The starting design was a nanobody modelled against a PadR N-terminal domain-containing transcription regulator from Haloarculaceae.

Target sequence: MTTHYDLTGFQRDLLEAIAAVEDDPYGLALKEYLDERYADPINHSRLYQNLDQLADQDLLSRKELDARTNEYTLTDAGQSVLQEQAATLTGLCPQARPVGGDRQ

Starting nanobody: DVQLQASGGGSVQAGGSLRLSCVASQNISRFSIVGWYRQVPGSQRERVALIIEGRSIYAGSVEGRFTISRDNAKNSIYLQMNNLKPEDSAVYYCRAQRYIGYWGQGTQVTVSS

Predicted complex (target, then binder):
């Protein structure tokens, strides 16, 4: 079972980007999402290499629109990685835990 | 936020033509991805035409009949629809996207046989 600990920071950010774009998650849209958040523009090869690695791990699926254009969606496994990361951070963040809860 | 206003719909007989226009409230050149979508009642909205990275992509059902274009100086996206068929009847929506997309309110196209 893949957890967010098995991914690089960039790969986690790609899963985030796919979730944030929601509709029509073209590679260009994912790049633009990250370009606004990273200090430097995302390298094209870095983007697609990592999208391919995540697809190989069955964390996202790729749908071809034409020879140069794909959409990327989270699989159930990819969605679970994001949810597991969110749950972990929520359990550790003081404001996200109920008072007296045992979640850490 | 960006407002998109679609117009140019109407009723036409099969074989006819229509040109849809979509005007943005802000400079549309900032949107790398623009498109036209359509929806019939009870169905999901479907992609009809898209401009991405300077390329135009069309649904198979409209290829050769429809042409998408954009005019950044006029903040506009267009869809030229030729040889219209009854199955092209739908509400047509324009969309402009950088990573998050914005939708127009739609314009009705009705093609009678």
């Amino acid at each position: 079972m893949t957890t967010h600990y098995d991914l690089t920071g960039f790969q986690r950010d790609l899963l985030e980007a796919i979730a944030a774009v929601e509709d029509d998650p073209y590679g260009l849209a994912l790049k633009e999402y990250l370009d606004e958040r990273y200090a430097d523009p995302i390298n094209h090869s870095r983007l697609y290499q990592n999208l391919d690695q995540l697809a190989d791990q069955d964390l996202l699926s790729r749908k071809e629109l034409d020879a140069r254009t794909n959409e990327y969606t989270l699989t159930d496994a990819g969605q679970s990685v994001l949810q597991e990361q969110a749950a972990t951070l929520t359990g550790l963040c003081p404001q996200a835990r109920p008072v007296g809860g045992d979640r850490q | 936020d960006v407002q998109l206003q679609a117009s140019g719909g109407g009723s036409v007989q099969a074989g006819g033509s229509l040109r849809l226009s979509c005007v943005a409230s802000q400079n549309i050149s900032r949107f790398s991805i623009v498109g036209w979508y359509r929806q019939v009642p009870g169905s999901q909205r479907e992609r009809v035409a898209l401009i991405i990275e300077g390329r135009s992509i069309y649904a198979g059902s409209v290829e050769g009949r429809f042409t998408i274009s954009r005019d950044n100086a006029k903040n506009s996206i267009y869809l030229q629809m030729n040889n219209l068929k009854p199955e092209d009847s739908a509400v047509y929506y324009c969309r402009a996207q950088r990573y998050i997309g914005y939708w127009g309110q739609g314009t009705q196209v009705t093609v009678s046989s």

All structures were computer-generated, and effects on binding were predicted from them rather than measured. Numbering is sequential along each chain and follows no antibody scheme.

Nanobody I33, L50 and I52 gathered around target Y26, while framework R47 formed salt bridges with target D24 and E71. In CDR2, R55 paired with target D66. In CDR3, R95 paired with target D24, and R98 and Y99 lay along the target helix bearing E32 and E36. Each mutant was made from, and compared with, the best design so far; substitutions were carried forward only where stated.

## Mutant 1

I33T+Y99L was predicted to destabilize the complex greatly, and no reliable binding mode emerged. I33 had packed against target Y26 and L28, while Y99 had covered the helix and hydrogen-bonded to target E36. Lost nonpolar surface or the missing tyrosine hydroxyl could have contributed.

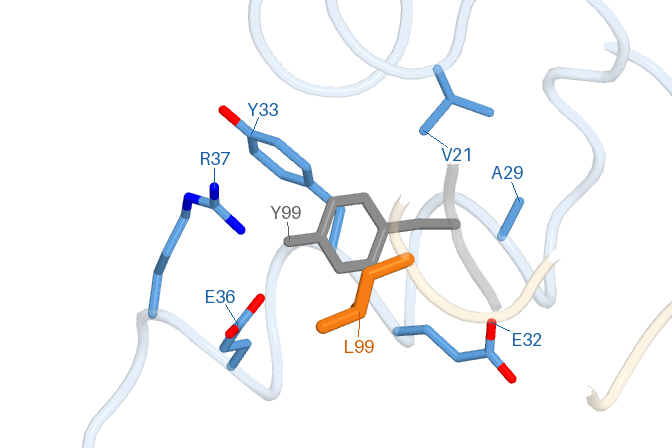
Y99L is shown near target E32, Y33 and E36, with the old side chain gray, the new one orange and target residues blue. Only one of the repeated predictions is pictured each time, with dashes for its possible hydrogen bonds; only those that persist from model to model count as bonds in the text.

## Mutant 2

With L50I+R55I, predicted affinity fell sharply. I50 still met target Y26, but I55 only rested against target R68, giving up the salt bridge to D66 and hydrogen bond to T69. These polar losses may have outweighed any relief of charge repulsion with R68.

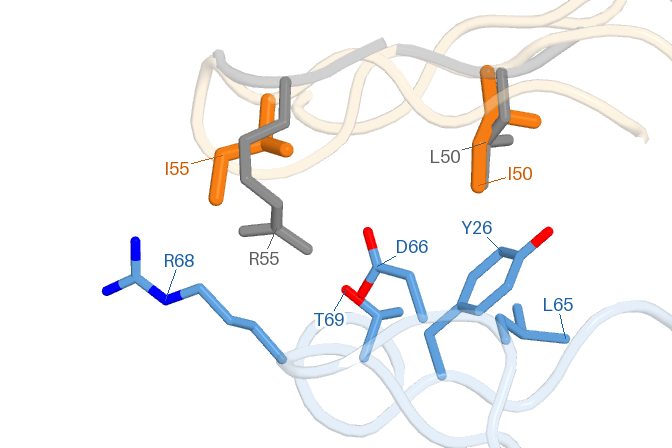
L50I+R55I is shown beside target Y26, D66, R68 and T69.

## Mutant 3

Y99G+G101S improved predicted binding and was carried forward. The tyrosine's broad packing gave way to a hydrogen bond between the G99 backbone and target E32, while S101 only grazed target V21 and E22. Nanobody I33 gained target A29, and R95 exchanged its salt bridge with target D24 for contacts with V21 and D23. Removing the ring may have let CDR3 settle differently, although neither substitution was tested alone.

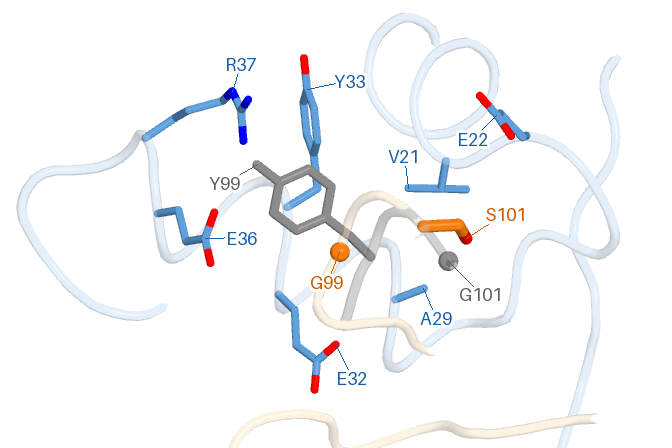
Y99G+G101S is shown with target V21, E22, E32 and Y33.

## Mutant 4

Predicted affinity rose with R98K+I100L, which became the best design so far. K98 stayed against target E32 but lacked arginine's salt bridge to E36. L100 kept target Y33 and also reached A20, suggesting that leucine's shape better fitted this nonpolar patch.

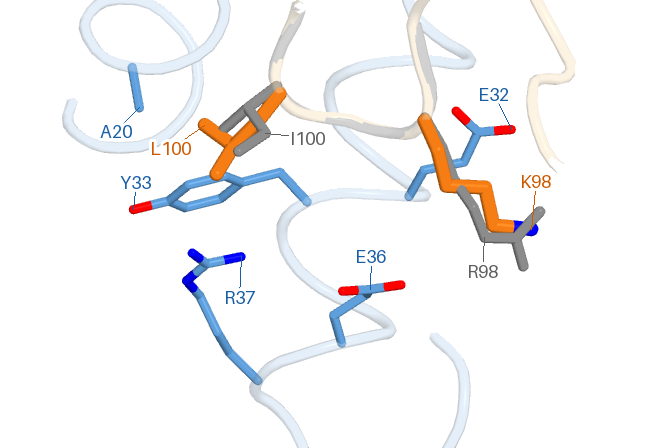
R98K+I100L is shown against target A20, E32, Y33 and E36.

## Mutant 5

Q97R+G99Y greatly reduced predicted binding. R97 hydrogen-bonded to the target backbone at D23 and D24, and Y99 returned to target Y33 and E36. However, the backbone bond to target E32 disappeared, as did nanobody Y37's hydrogen bond to target Y26. The larger side chains may have gained contacts by displacing their neighbours.

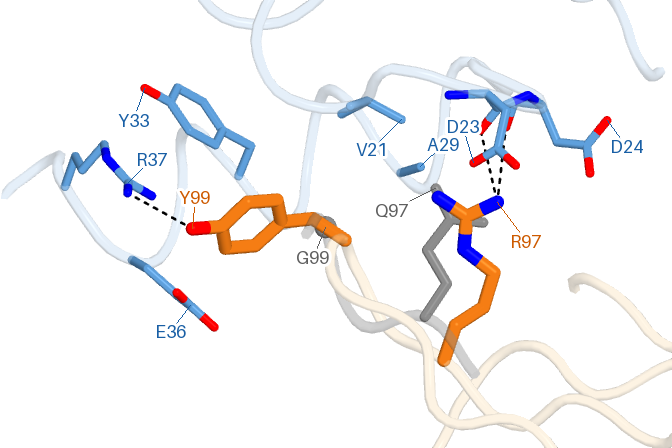
Q97R+G99Y is shown near target D23, D24, Y33 and E36.

## Mutant 6

R95T+L100E was predicted to destabilize the complex severely, leaving the nanobody's placement uncertain. Threonine was probably too short to reproduce R95's hydrogen bonds to the target backbone at V21 and D23. Glutamate, meanwhile, introduced charge where L100 had packed against target A20 and Y33.

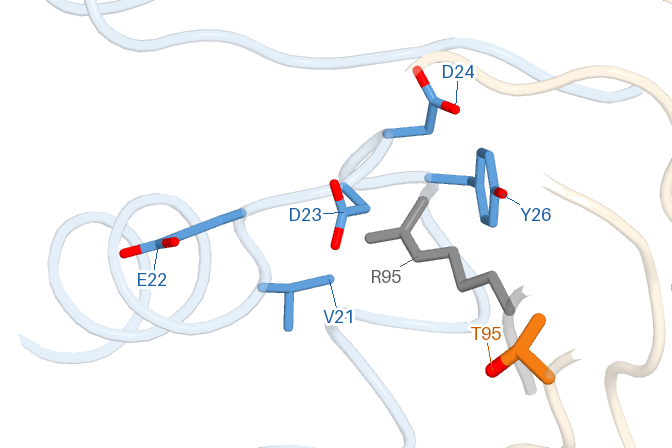
R95T is shown with target V21, D23 and D24.

## Mutant 7

Predicted binding was essentially unchanged by S32M+L50V, and the pair was not kept. M32 lost serine's hydrogen bond to target E32 and only brushed the surface, while V50 still packed against target Y26. Both positions appeared tolerant, though new packing by nanobody R47 and Q97 may have offset a loss.

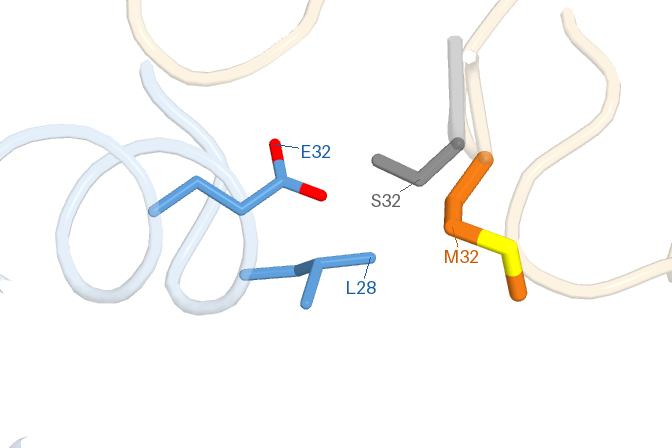
S32M is shown beside target L28 and E32.

## Mutant 8

R95K+Q97L caused a large fall in predicted affinity. K95 formed a salt bridge with target D24 in place of arginine's bonds to the V21 and D23 backbone, and L97 packed against target D24 and A29, where glutamine had contributed little. Nanobody Y37 and G99 also lost hydrogen bonds. The added pairing and packing apparently could not replace that polar network.

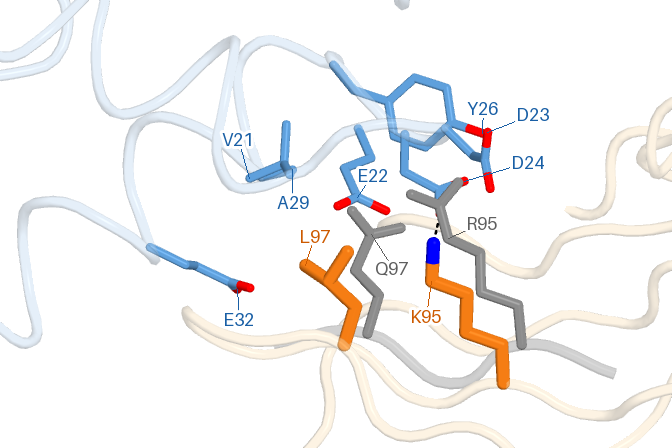
R95K+Q97L is shown among target V21, D23, D24 and A29.

## Mutant 9

S32K+L50T was predicted to stabilize the complex, and both substitutions were retained. K32 packed against target L28 instead of hydrogen-bonding to E32. T50 preserved leucine's contact with target Y26 and added a hydrogen bond to it, plausibly suiting a tyrosine that offers both a ring and a hydroxyl. Nanobody Q97 also engaged target A29 and the V21 backbone, so the gain may have had several sources.

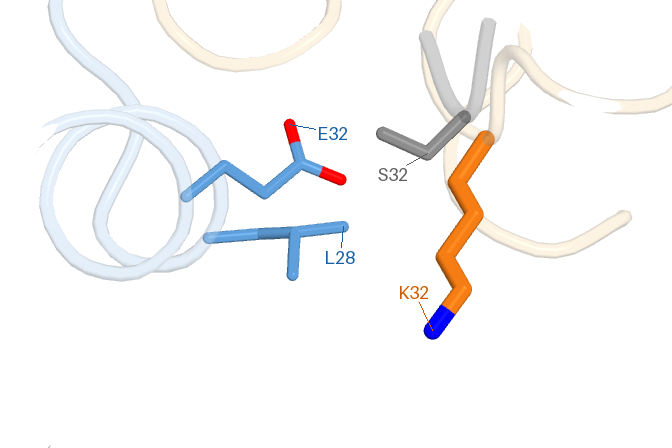
S32K is shown next to target L28 and E32.

## Mutant 10

With I33F+S101T, predicted binding was strongly reduced, and the complex could not be modelled with confidence. I33 had fitted against target Y26, L28 and A29, whereas S101 had made only glancing contact. Crowding by phenylalanine was plausible, but threonine could also have contributed.

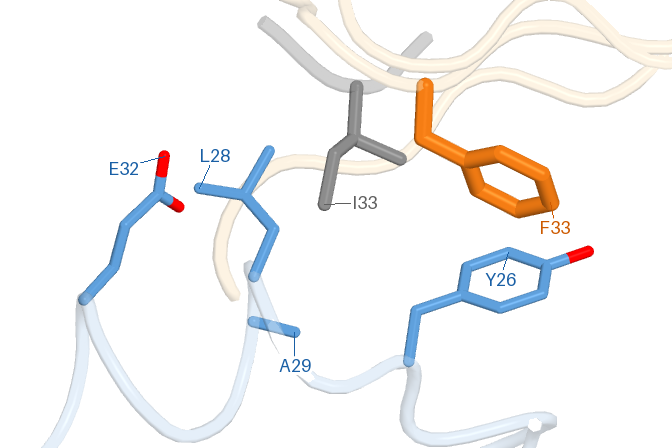
I33F is shown with target Y26, L28 and A29.

## Mutant 11

Predicted affinity fell steeply with K32L+I52Y. L32 added target A29 to the existing L28 contact, and Y52 reached beyond target Y26 to L28 and T69, hydrogen-bonding to the L28 backbone. Nanobody I33, however, lost target L28 and A29, suggesting that the new side chains competed with it for the same surface.

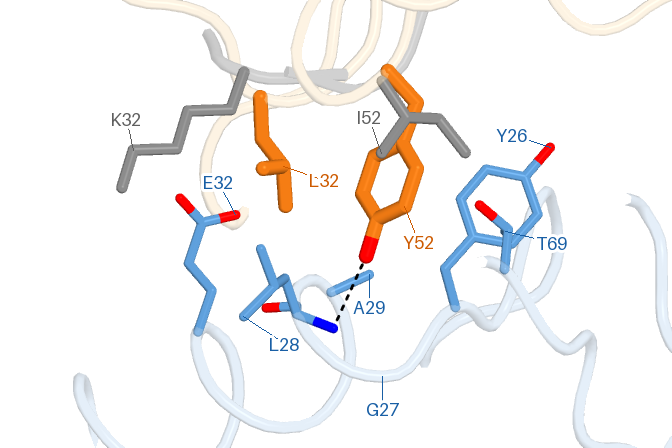
K32L+I52Y is shown around target Y26, L28, A29 and T69.

## Mutant 12

I57T+L100Y was predicted to destabilize the complex greatly and yielded no dependable pose. Threonine offered less nonpolar surface where I57 had covered target L65, D66 and T69. Tyrosine may have been too large for leucine's place against target A20 and Y33.

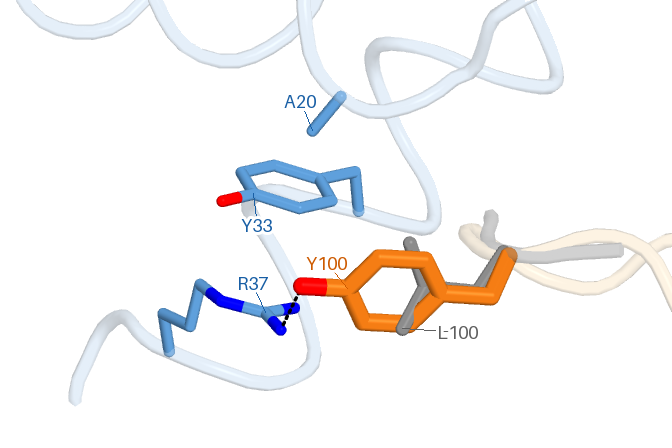
L100Y is shown near target A20, Y33 and R37.

## Mutant 13

I57W+K98R left predicted binding about the same and was not adopted. W57 retained target L65 but not D66 or T69. R98 lost the packing against target E32 but kept the E36 salt bridge, which K98 had by then also formed. Either basic residue therefore seemed acceptable.

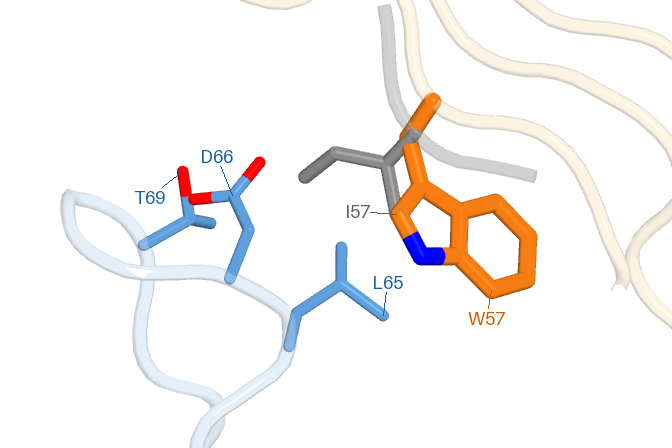
I57W is shown beside target L65, D66 and T69.

## Mutant 14

Q97Y+S101Y sharply reduced predicted binding. Y97 hydrogen-bonded to the target backbone at A29 and Y33 instead of V21, while Y101, like serine, scarcely met the target. Nanobody I33 lost its packing against target Y26, and nanobody Y37 lost contacts with target D23 and Y26. Accommodating the rings may have disturbed the centre of the interface.

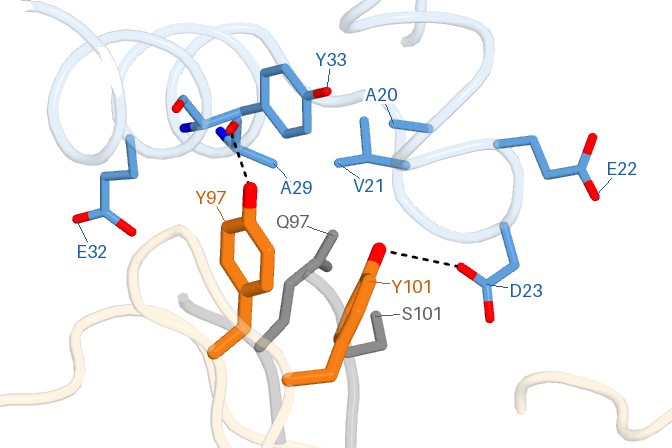
Q97Y+S101Y is shown with target V21, D23, A29 and Y33.

## Mutant 15

For I33W+G99A, predicted affinity fell greatly, and no convincing arrangement of the chains was found. Tryptophan may have overfilled isoleucine's site at target Y26, L28 and A29. Alanine's methyl group could also have hindered the close approach that let the G99 backbone bond to target E32.

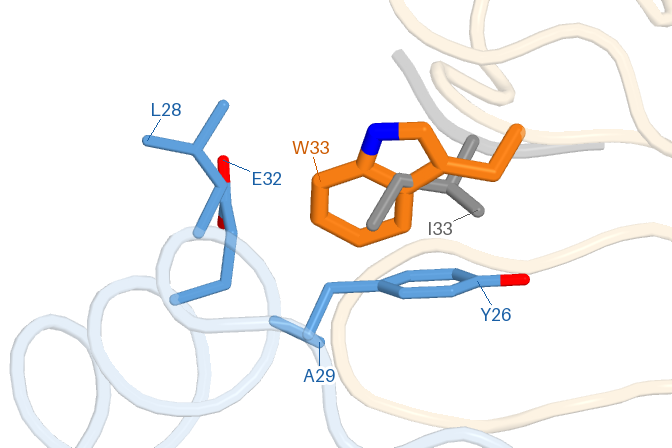
I33W is shown against target Y26, L28 and A29.

## Mutant 16

I52V+S101T was predicted to destabilize the complex strongly. V52 kept target Y26 and added T69, and T101 replaced a marginal contact with a hydrogen bond to the target V21 backbone. Yet nanobody Y37 lost its packing against target D23 and D24 and its hydrogen bond to D24, which may have cost more than was gained.

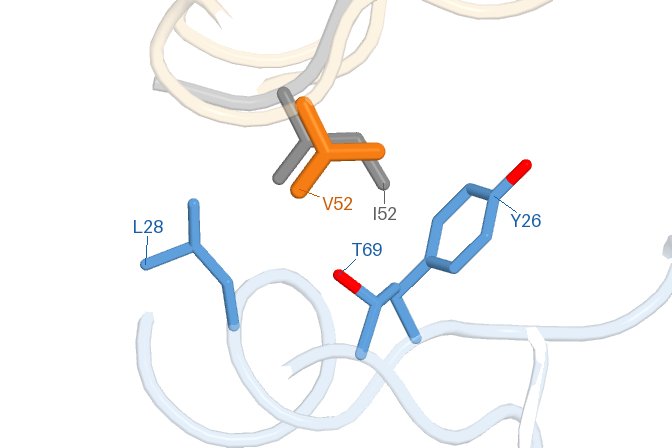
I52V is shown near target Y26, L28 and T69.

## Mutant 17

Predicted binding was severely reduced by I33N+L100D, with no trustworthy docking geometry. I33 had contacted target Y26, L28 and A29, and L100 had contacted target A20 and Y33. Burying an amide or a carboxylate against these largely nonpolar patches was probably unfavorable.

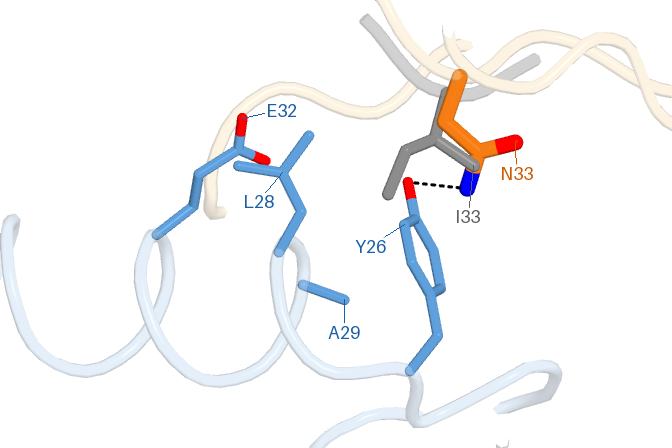
I33N is shown beside target Y26, L28 and A29.

## Mutant 18

Predicted affinity fell with I52V+L100I. V52 still met target Y26, whereas I100 held target Y33 but lost A20. This reversed the contact gained in mutant 4 and supported a preference for leucine, although a cost from valine could not be excluded.

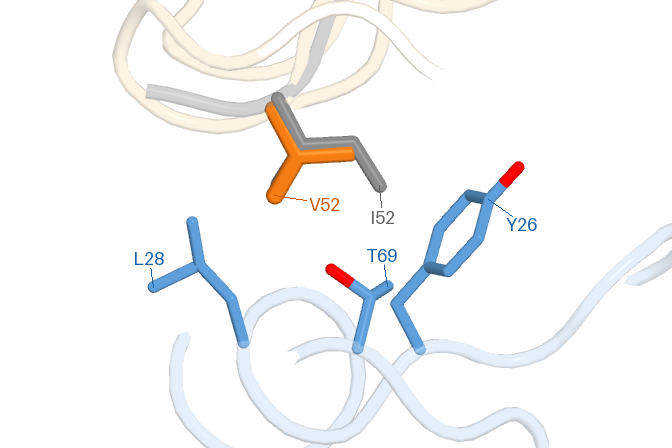
I52V is shown with target Y26, L28 and T69.

## Mutant 19

I52W+I57D was predicted to destabilize the complex greatly, and its orientation remained unresolved. Tryptophan may have crowded target Y26, where I52 had rested. Aspartate replaced I57's nonpolar contact with target L65, D66 and T69 by a charge that D66 would probably repel.

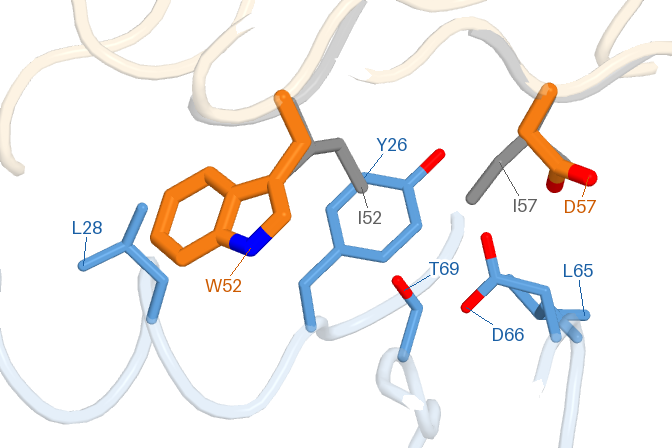
I52W+I57D is shown overlaid on the earlier design's pose, near target Y26, L28, L65, D66 and T69.

## Final design and target preferences

The best design overall was mutant 9, carrying S32K+L50T+R98K+Y99G+I100L+G101S. Its predicted binding was greatly improved over the start, and its interface was modelled with confidence.

Final sequence: DVQLQASGGGSVQAGGSLRLSCVASQNISRFKIVGWYRQVPGSQRERVATIIEGRSIYAGSVEGRFTISRDNAKNSIYLQMNNLKPEDSAVYYCRAQKGLSYWGQGTQVTVSS

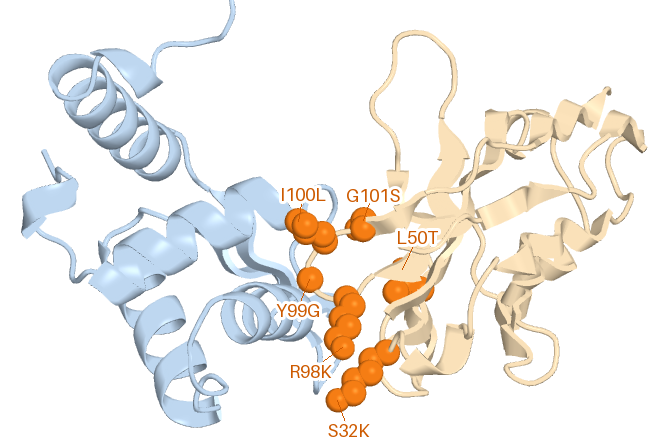
The final complex is shown with the target pale blue, the nanobody pale orange and side chains differing from the start as orange spheres.

The predictions favored aliphatic side chains of moderate size on the target's nonpolar patches: I33 against target Y26, L28 and A29, I52 against target Y26, and L100 against target A20 and Y33. Nanobody position 57 appeared to need a hydrophobic residue at target L65. A small hydrogen-bonding residue at nanobody position 50 and glycine at 99 accompanied gains, while position 32 accepted varied chemistry.

Around this core, the favored designs met the acidic target with basic and hydrogen-bonding groups. Framework Y37, R45, R47 and W103 engaged target E22 to D24, and nanobody R95 and Q97 bonded to the nearby target backbone. R55 paired with target D66, and lysine or arginine at 98 with target E36.

The predictions disfavored aromatic residues at nanobody positions 33, 52 and 100, polar residues at 33, acidic residues at 57 and 100, replacement of R55, R95 or Q97, and enlargement of S101. Because substitutions came in pairs, these individual preferences remained inferences. New contacts were generally not favored when they came at the expense of those made by nanobody I33 and Y37.